The target is PTS mannitol transporter subunit IIB.

Target sequence: MKIMAVCGSGLGSSFMVEMNIKKVLKKLDINAEVTHADLASATPDQADLFVMTKDLAASSGIPNDKLVILNNIIDINDLEAKLVEYFAKH

Starting nanobody, numbered sequentially along its chain: EVQLVESGGGLVQPGGSLTLSCAASGFYFSVFGMAWYRQAPGKKRELVAGIEPGGDTDYDDSVKGRFTISRDNAKNSVYLQMNSLRAEDTAVYYCARIKVGSSTWEADVWGQGTLVTVSS

Computed backbone of the complex, before any changes:
Amino acid sequence: MKIMAVCGSGLGSSFMVEMNIKKVLKKLDINAEVTHADLASATPDQADLFVMTKDLAASSGIPNDKLVILNNIIDINDLEAKLVEYFAKH
Amino acid sequence: EVQLVESGGGLVQPGGSLTLSCAASGFYFSVFGMAWYRQAPGKKRELVAGIEPGGDTDYDDSVKGRFTISRDNAKNSVYLQMNSLRAEDTAVYYCARIKVGSSTWEADVWGQGTLVTVSS
């Protein structure tokens, strides 16, 4: 399974979200490949799941069933809750 | 420590019923698929039934209509109701945790197994 963190024009934010995804996955004992990209380079075929903010998701062209939408990219508790909700449905 | 502990195996006559239970601990149970596998003497371990985190189920053709897998996320438990048992159902039954994202019921954690013997 491959997960991609997507941020706007700054790569630093996508690195942070990627690292927080890795921390959450380790806590959940889930094996997945995690990477990052900016919005301009993210396409639906690059990952099984994409993690980004609501405004980026609206511009992304990525299907809703492949999206986890964060309220705040630095809030690791929001990320954990959203990932648990996603994995509990699939 | 991640653990899966099976119970409920035993000796039963053909046409009888058993319920197997699997108690899970040490991980976030609700985010993982779970499955029952079995291994008869001299045979490969084979999938019997699987259940996704959301509750969708899959069964081997040989057990459809006779076996029912279920899960109780509040009790961190998986069950296998086995009805209309046949001699060919004799095996060691294993509870398994399924890798997240697996489309093939690939296990990453196994229990120790519980023996089911179907004999006259």

All structures and changes in binding described here are computed predictions, not measurements.

## Trial 1

In the starting binder, Y28 rests against target K27 and L28, G54 shares a backbone hydrogen bond with target A88, R97 forms a salt bridge with target D29, and V100 contacts target I30 and F87. If the Y28A/G54K/R97L/V100P variant were made, would it lose grip on the target?

Result: Yes, its predicted grip loosens greatly, and no reliable bound structure emerges. Altering so many contact residues at once probably removes too much support, though no single edit can be blamed.

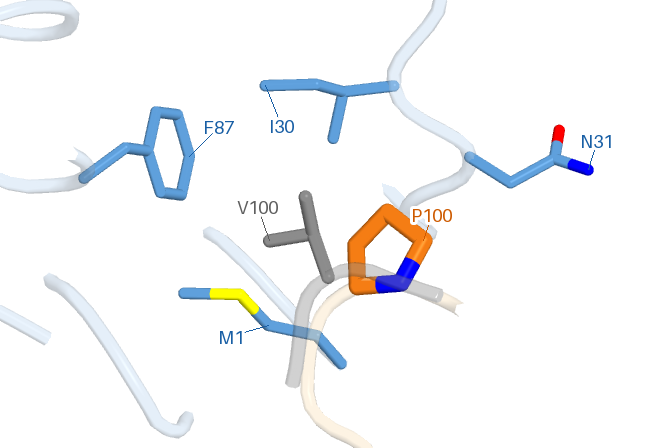
V100P overlaid on the earlier design's pose near target M1, I30, N31 and F87, with the old side chain gray, the new one orange and target residues blue. Dashes in these pictures mark polar contacts in a single prediction; the text goes by what most predictions agree on, which may be fewer bonds.

## Trial 2

V100I adds one carbon to the binder's CDR3 valine, which lies against target I30 and F87. Can I order V100I without worrying about losing binding?

Result: No, predicted binding drops sharply. The variant cannot be placed on the target with confidence. Both side chains are hydrophobic and branched, so the trouble may be a lack of room.

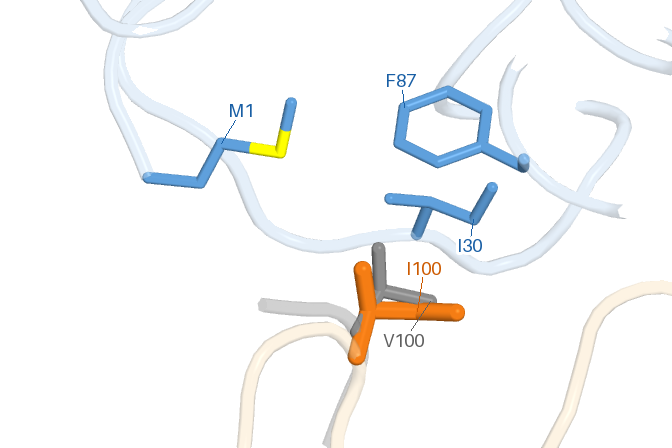
V100I beside target M1, I30 and F87.

## Trial 3

F32Y adds a hydroxyl to the binder's CDR1 ring that contacts target D29 and I30. How does the F32Y variant stack up on binding against the best design so far?

Result: Far behind it in the prediction, so the starting design stays. With the binding position uncertain, contacts offer no explanation, although burying a polar hydroxyl could be costly.

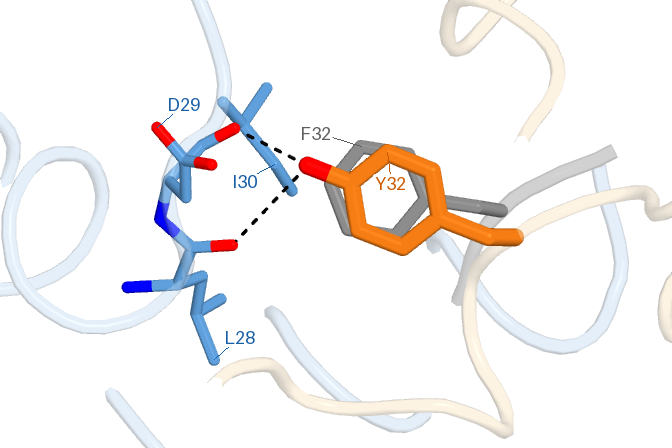
F32Y with target L28, D29 and I30.

## Trial 4

Y28E/V31I changes two CDR1 residues: binder Y28, which lies on target K27 and L28, and binder V31, which touches target V84 and F87. Is this variant going to bind the target worse?

Result: No, it is predicted to bind better, and both edits carry forward. Binder E28 contacts target V84, while I31 spans target L28, I30, V84 and F87. Binder F32 stops packing against target I30, and binder G54 loses its hydrogen bond. Isoleucine's broader coverage of the hydrophobic patch plausibly outweighs these losses, but removing the tyrosine may also help.

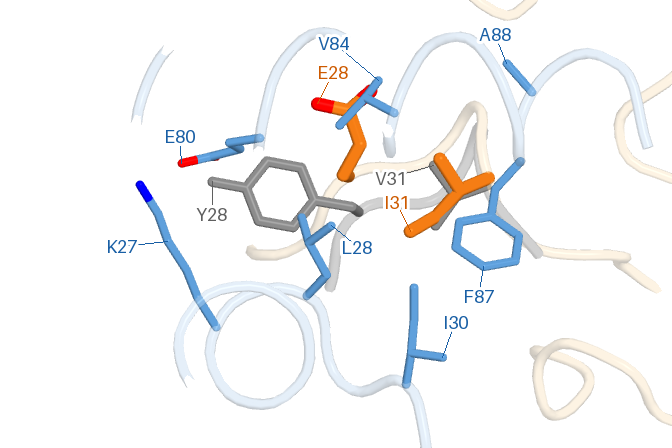
V31I and Y28E among target K27, L28, I30, V84 and F87.

## Trial 5

Binder E28 sits against target V84, while binder E52 in CDR2 and K99 and G101 in CDR3 have no lasting contacts. If the E28L/E52R/K99E/G101M variant were made, would it lose grip on the target?

Result: No, its modelled grip tightens, and it becomes the best design so far. Binder L28 keeps the V84 contact, R52 grazes target H90, E99 remains free, and M101 settles against target M1, Y86 and F87. Binder I31 also gains target A88 and V100 gains target M1, while F32 eases off target D29. The flexible, nonpolar methionine may extend the hydrophobic interface, and leucine should suit valine better than glutamate does, but neither effect is isolated.

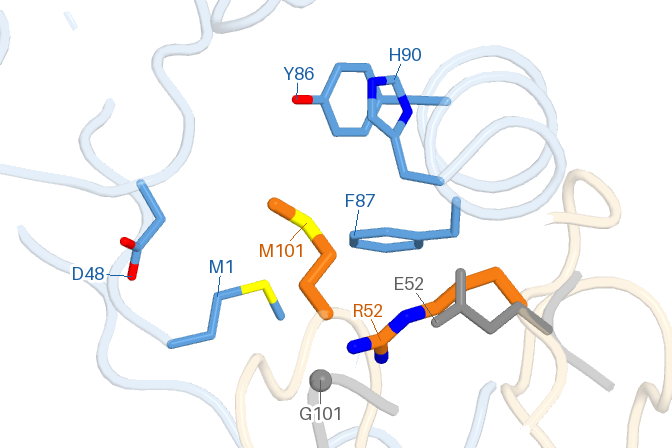
G101M and E52R near target M1, D48, Y86, F87 and H90.

## Trial 6

L28I/F32H/P53E/M101W alters all three binder loops. L28 contacts target V84; F32 skims target L28, D29 and I30; P53 rests on target A88 and H90; and M101 meets target M1, Y86 and F87. Can I order this variant without worrying about losing binding?

Result: No, binding is expected to fall steeply, and the complex has no dependable structure. Tryptophan may be too bulky for methionine's site, or the more polar histidine and glutamate may suit this surface poorly. These effects cannot be separated.

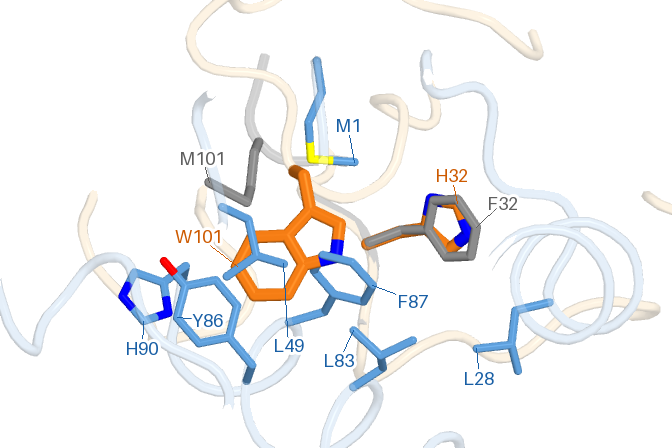
M101W and F32H overlaid on the earlier design's pose, with target residues including M1, L28, Y86 and F87.

## Trial 7

S30T/R97G replaces binder S30, which just brushes target A88, and binder R97, the salt-bridge partner of target D29. How does this variant compare on binding with the best design so far?

Result: It is predicted to trail far behind, with no trustworthy placement on the target. Glycine cannot pair with aspartate's negative charge, so the lost salt bridge is a likely cause, though S30T may contribute.

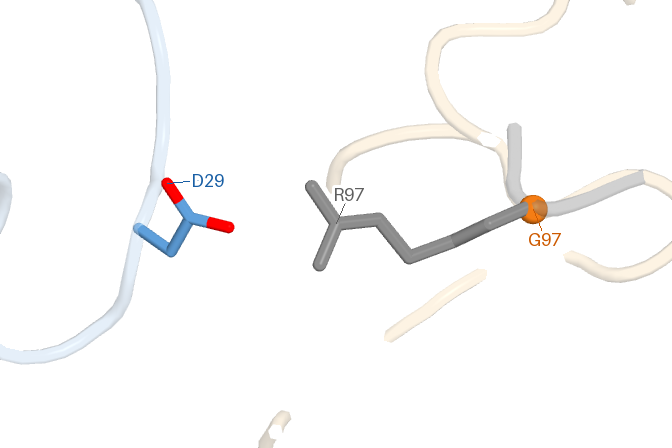
R97G overlaid on the earlier design's pose beside target D29.

## Trial 8

L28Y/S30T enlarges two binder residues in CDR1, L28 against target V84 and S30 at the edge of target A88. Is this variant going to bind the target worse?

Result: Yes, predicted binding is much worse. The nanobody sits differently, with Y28 against target I30, F87 and H90, and T30 hydrogen-bonded to the backbone of target L28. The ring now uses surface that binder I31 and V100 cover in the best design so far, suggesting that the new contacts replace a better arrangement.

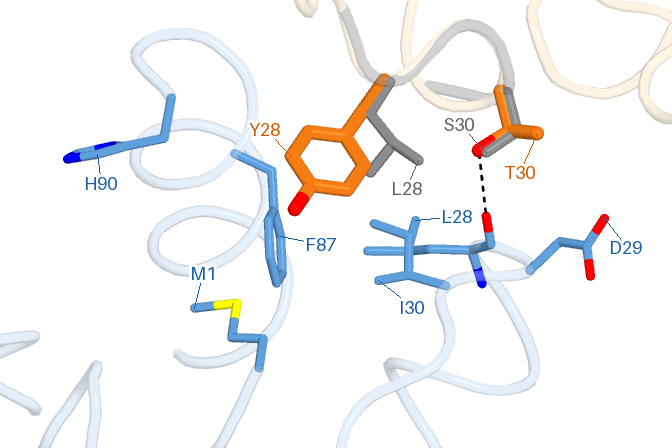
L28Y and S30T near target L28, I30, F87 and H90, with the old binder overlaid on the new pose.

## Trial 9

E99Y puts an aromatic ring in place of a binder glutamate in CDR3 that has no stable target contact. If this variant were made, would it lose grip on the target?

Result: Yes, its computed grip is far weaker. The binder shifts to another pose, and Y99 finds no lasting partner either. Direct contacts do not explain the loss, though this position may influence the loop's shape.

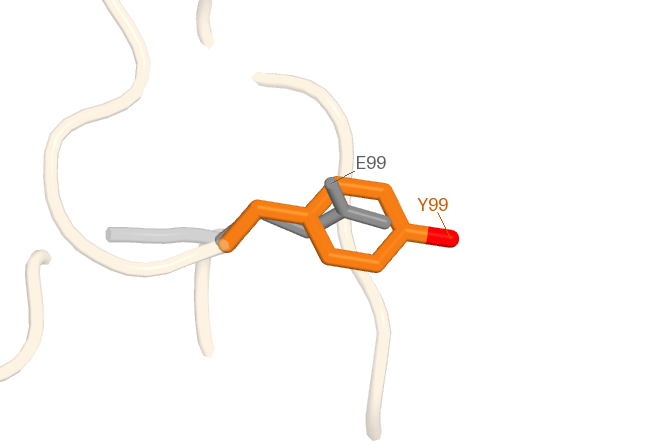
E99Y with the old binder overlaid on the new pose and no target residue near enough to draw.

## Trial 10

P53G removes the binder's CDR2 proline ring, which leans on target A88 and H90. Can I order P53G without worrying about losing binding?

Result: No, binding is predicted to drop, so proline stays. G53 makes only faint contact with the same two residues. Proline probably supplies both a small nonpolar surface and a stiff backbone, and glycine offers neither.

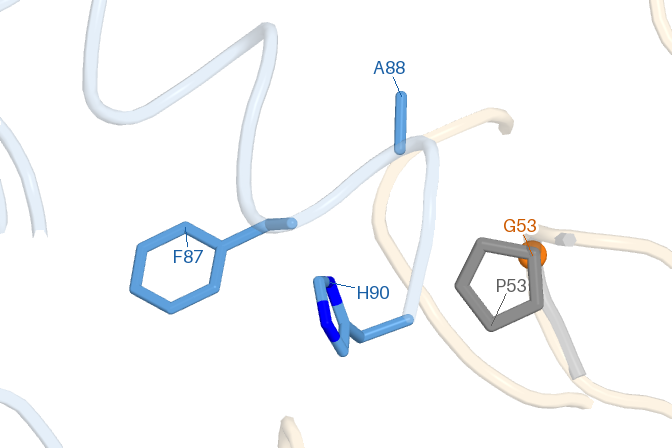
P53G beside target F87, A88 and H90.

## Trial 11

D108L swaps a binder aspartate in CDR3, which has no persistent target contact, for an uncharged leucine. How does this variant stack up on binding against the best design so far?

Result: Ahead of it in the prediction, and the edit is kept. L108 itself only grazes target N31, but binder E99 now forms a hydrogen bond with that asparagine. The benefit may be indirect: removing a negative charge from the loop could let E99 settle toward its partner.

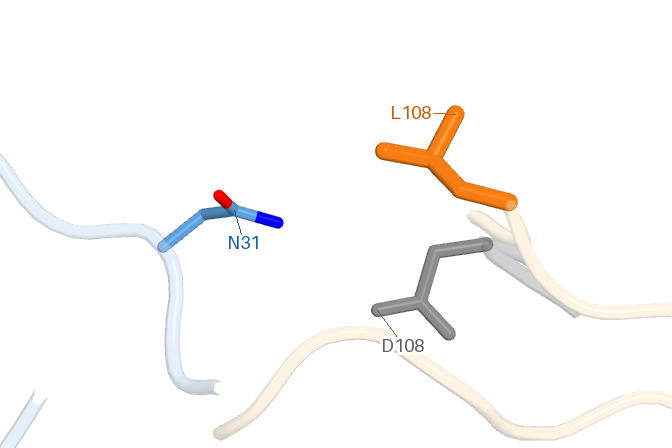
D108L near target N31.

## Trial 12

R97N replaces the binder arginine that pairs with target D29 by a shorter, neutral side chain. Is this variant going to bind the target worse?

Result: Yes, it is expected to bind far worse, and no convincing complex is found. Here the loss traces to position 97 alone. Together with the leucine and glycine variants, this suggests that D29 calls for arginine's reach and positive charge.

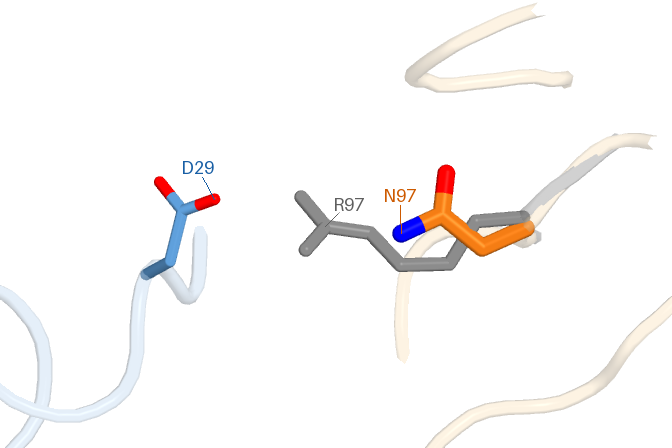
R97N overlaid on the earlier design's pose next to target D29.

## Trial 13

Binder F32 lightly touches target L28, D29 and I30, and binder E99 hydrogen-bonds to target N31. Binder V100 contacts target M1, I30 and F87, while binder S103 has no regular partner. If the F32Y/E99K/V100I/S103P variant were made, would it lose grip on the target?

Result: Yes, its predicted grip weakens greatly. Y32 hydrogen-bonds to the backbone of target L28 and D29, and binder M101 gains target H90. However, K99 merely brushes target N31, I100 keeps target I30 and F87 but loses M1, and P103 stays free. The lost contacts may outweigh the gains, and F32Y and V100I each fare badly alone in the starting design.

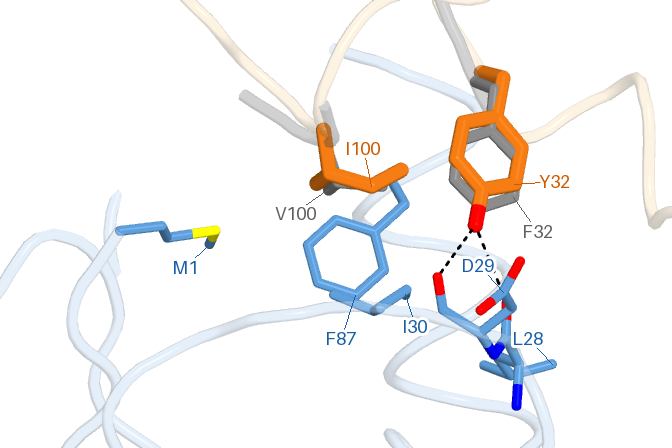
V100I and F32Y with target M1, L28, D29, I30 and F87.

## Trial 14

L28W places the largest aromatic side chain where the binder's leucine meets target V84. Can I order L28W without worrying about losing binding?

Result: No, modelled binding falls sharply. The nanobody adopts a different pose, with W28 against target I30 and F87 and a backbone hydrogen bond to F87. As with tyrosine in trial 8, a large ring here seems to favor a poorer overall fit despite making contacts of its own.

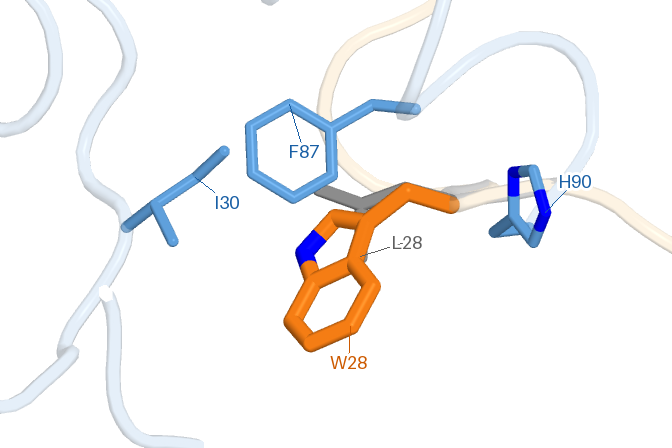
L28W near target I30, F87 and H90, with the old binder overlaid on the new pose.

## Trial 15

L28Y/M101G restores two starting residues, replacing binder L28 on target V84 and binder M101 on target M1, Y86 and F87. How does this variant compare on binding with the best design so far?

Result: Its predicted binding is far behind. Y28 contacts target I30 and F87 and hydrogen-bonds to the backbone of target N31 and F87. G101 holds no steady contact, binder I31 loses target A88, and binder V100 loses target M1. The new hydrogen bonds apparently cannot make up for the lost hydrophobic packing.

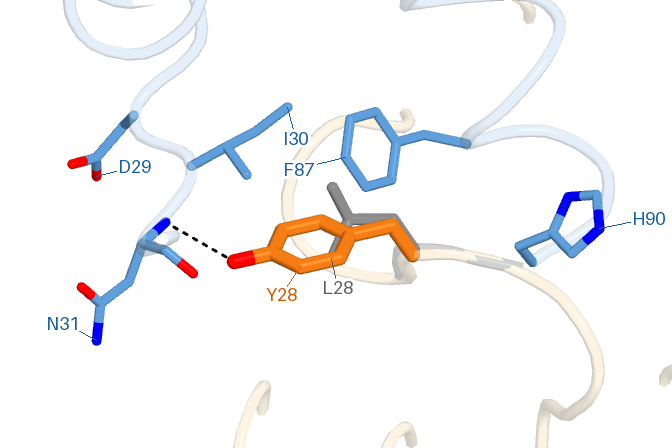
L28Y near target I30, N31 and F87, with the old binder overlaid on the new pose.

## Trial 16

In the binder, L28 touches target V84, G33 has no stable partner, E99 bonds to target N31, and M101 lies against target M1, Y86 and F87. Is the L28Y/G33A/E99A/M101G variant going to bind the target worse?

Result: Yes, computed binding is much worse. Binder Y28 rests on target L28, neither alanine makes a lasting contact, and G101 scarcely reaches target M1. Binder F32 regains target I30, but V100 loses target M1. Giving up both the methionine's packing and the glutamate's hydrogen bond is a plausible cause, though each edit's share is unknown.

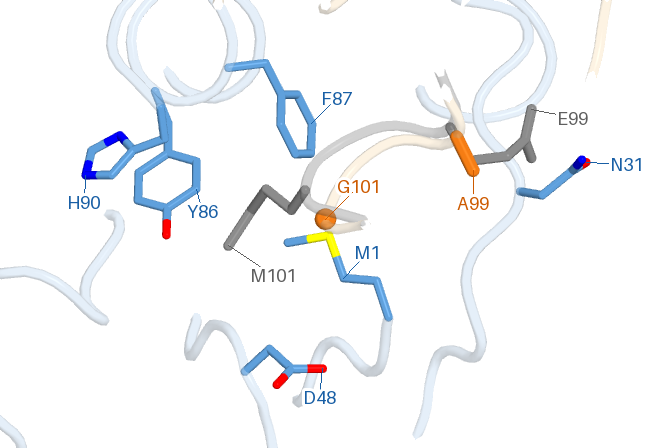
M101G and E99A near target M1, N31, Y86 and F87.

## Which design comes out best?

The design from trial 11 is the overall best, with predicted binding far better than the start and a confidently modelled interface. It carries Y28L/V31I/E52R/K99E/G101M/D108L.

Final sequence: EVQLVESGGGLVQPGGSLTLSCAASGFLFSIFGMAWYRQAPGKKRELVAGIRPGGDTDYDDSVKGRFTISRDNAKNSVYLQMNSLRAEDTAVYYCARIEVMSSTWEALVWGQGTLVTVSS

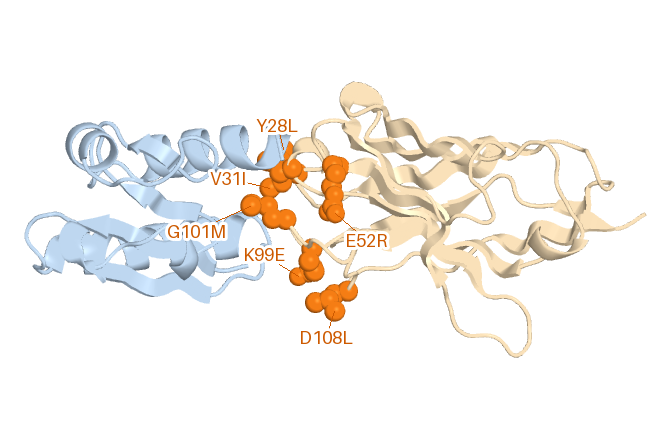
The whole final complex, with the target pale blue, the binder pale orange and side chains that differ from the start as orange spheres.

## What does this target want from a binder?

The predictions favor moderately sized nonpolar side chains over the target's hydrophobic patch around I30, V84 and F87. On the binder, that means leucine at 28, isoleucine at 31, proline at 53, valine at 100 and methionine at 101. Beside the patch, they favor binder R97 paired with target D29 and binder E99 hydrogen-bonded to target N31, a bond that appears with leucine at 108.

They argue against large aromatic rings at binder position 28, tyrosine at 32 or 99, glycine at 53 and losing the arginine at 97. Even isoleucine at 100 is disfavored. Replacing M101 also looks risky, although that is only tested alongside other edits.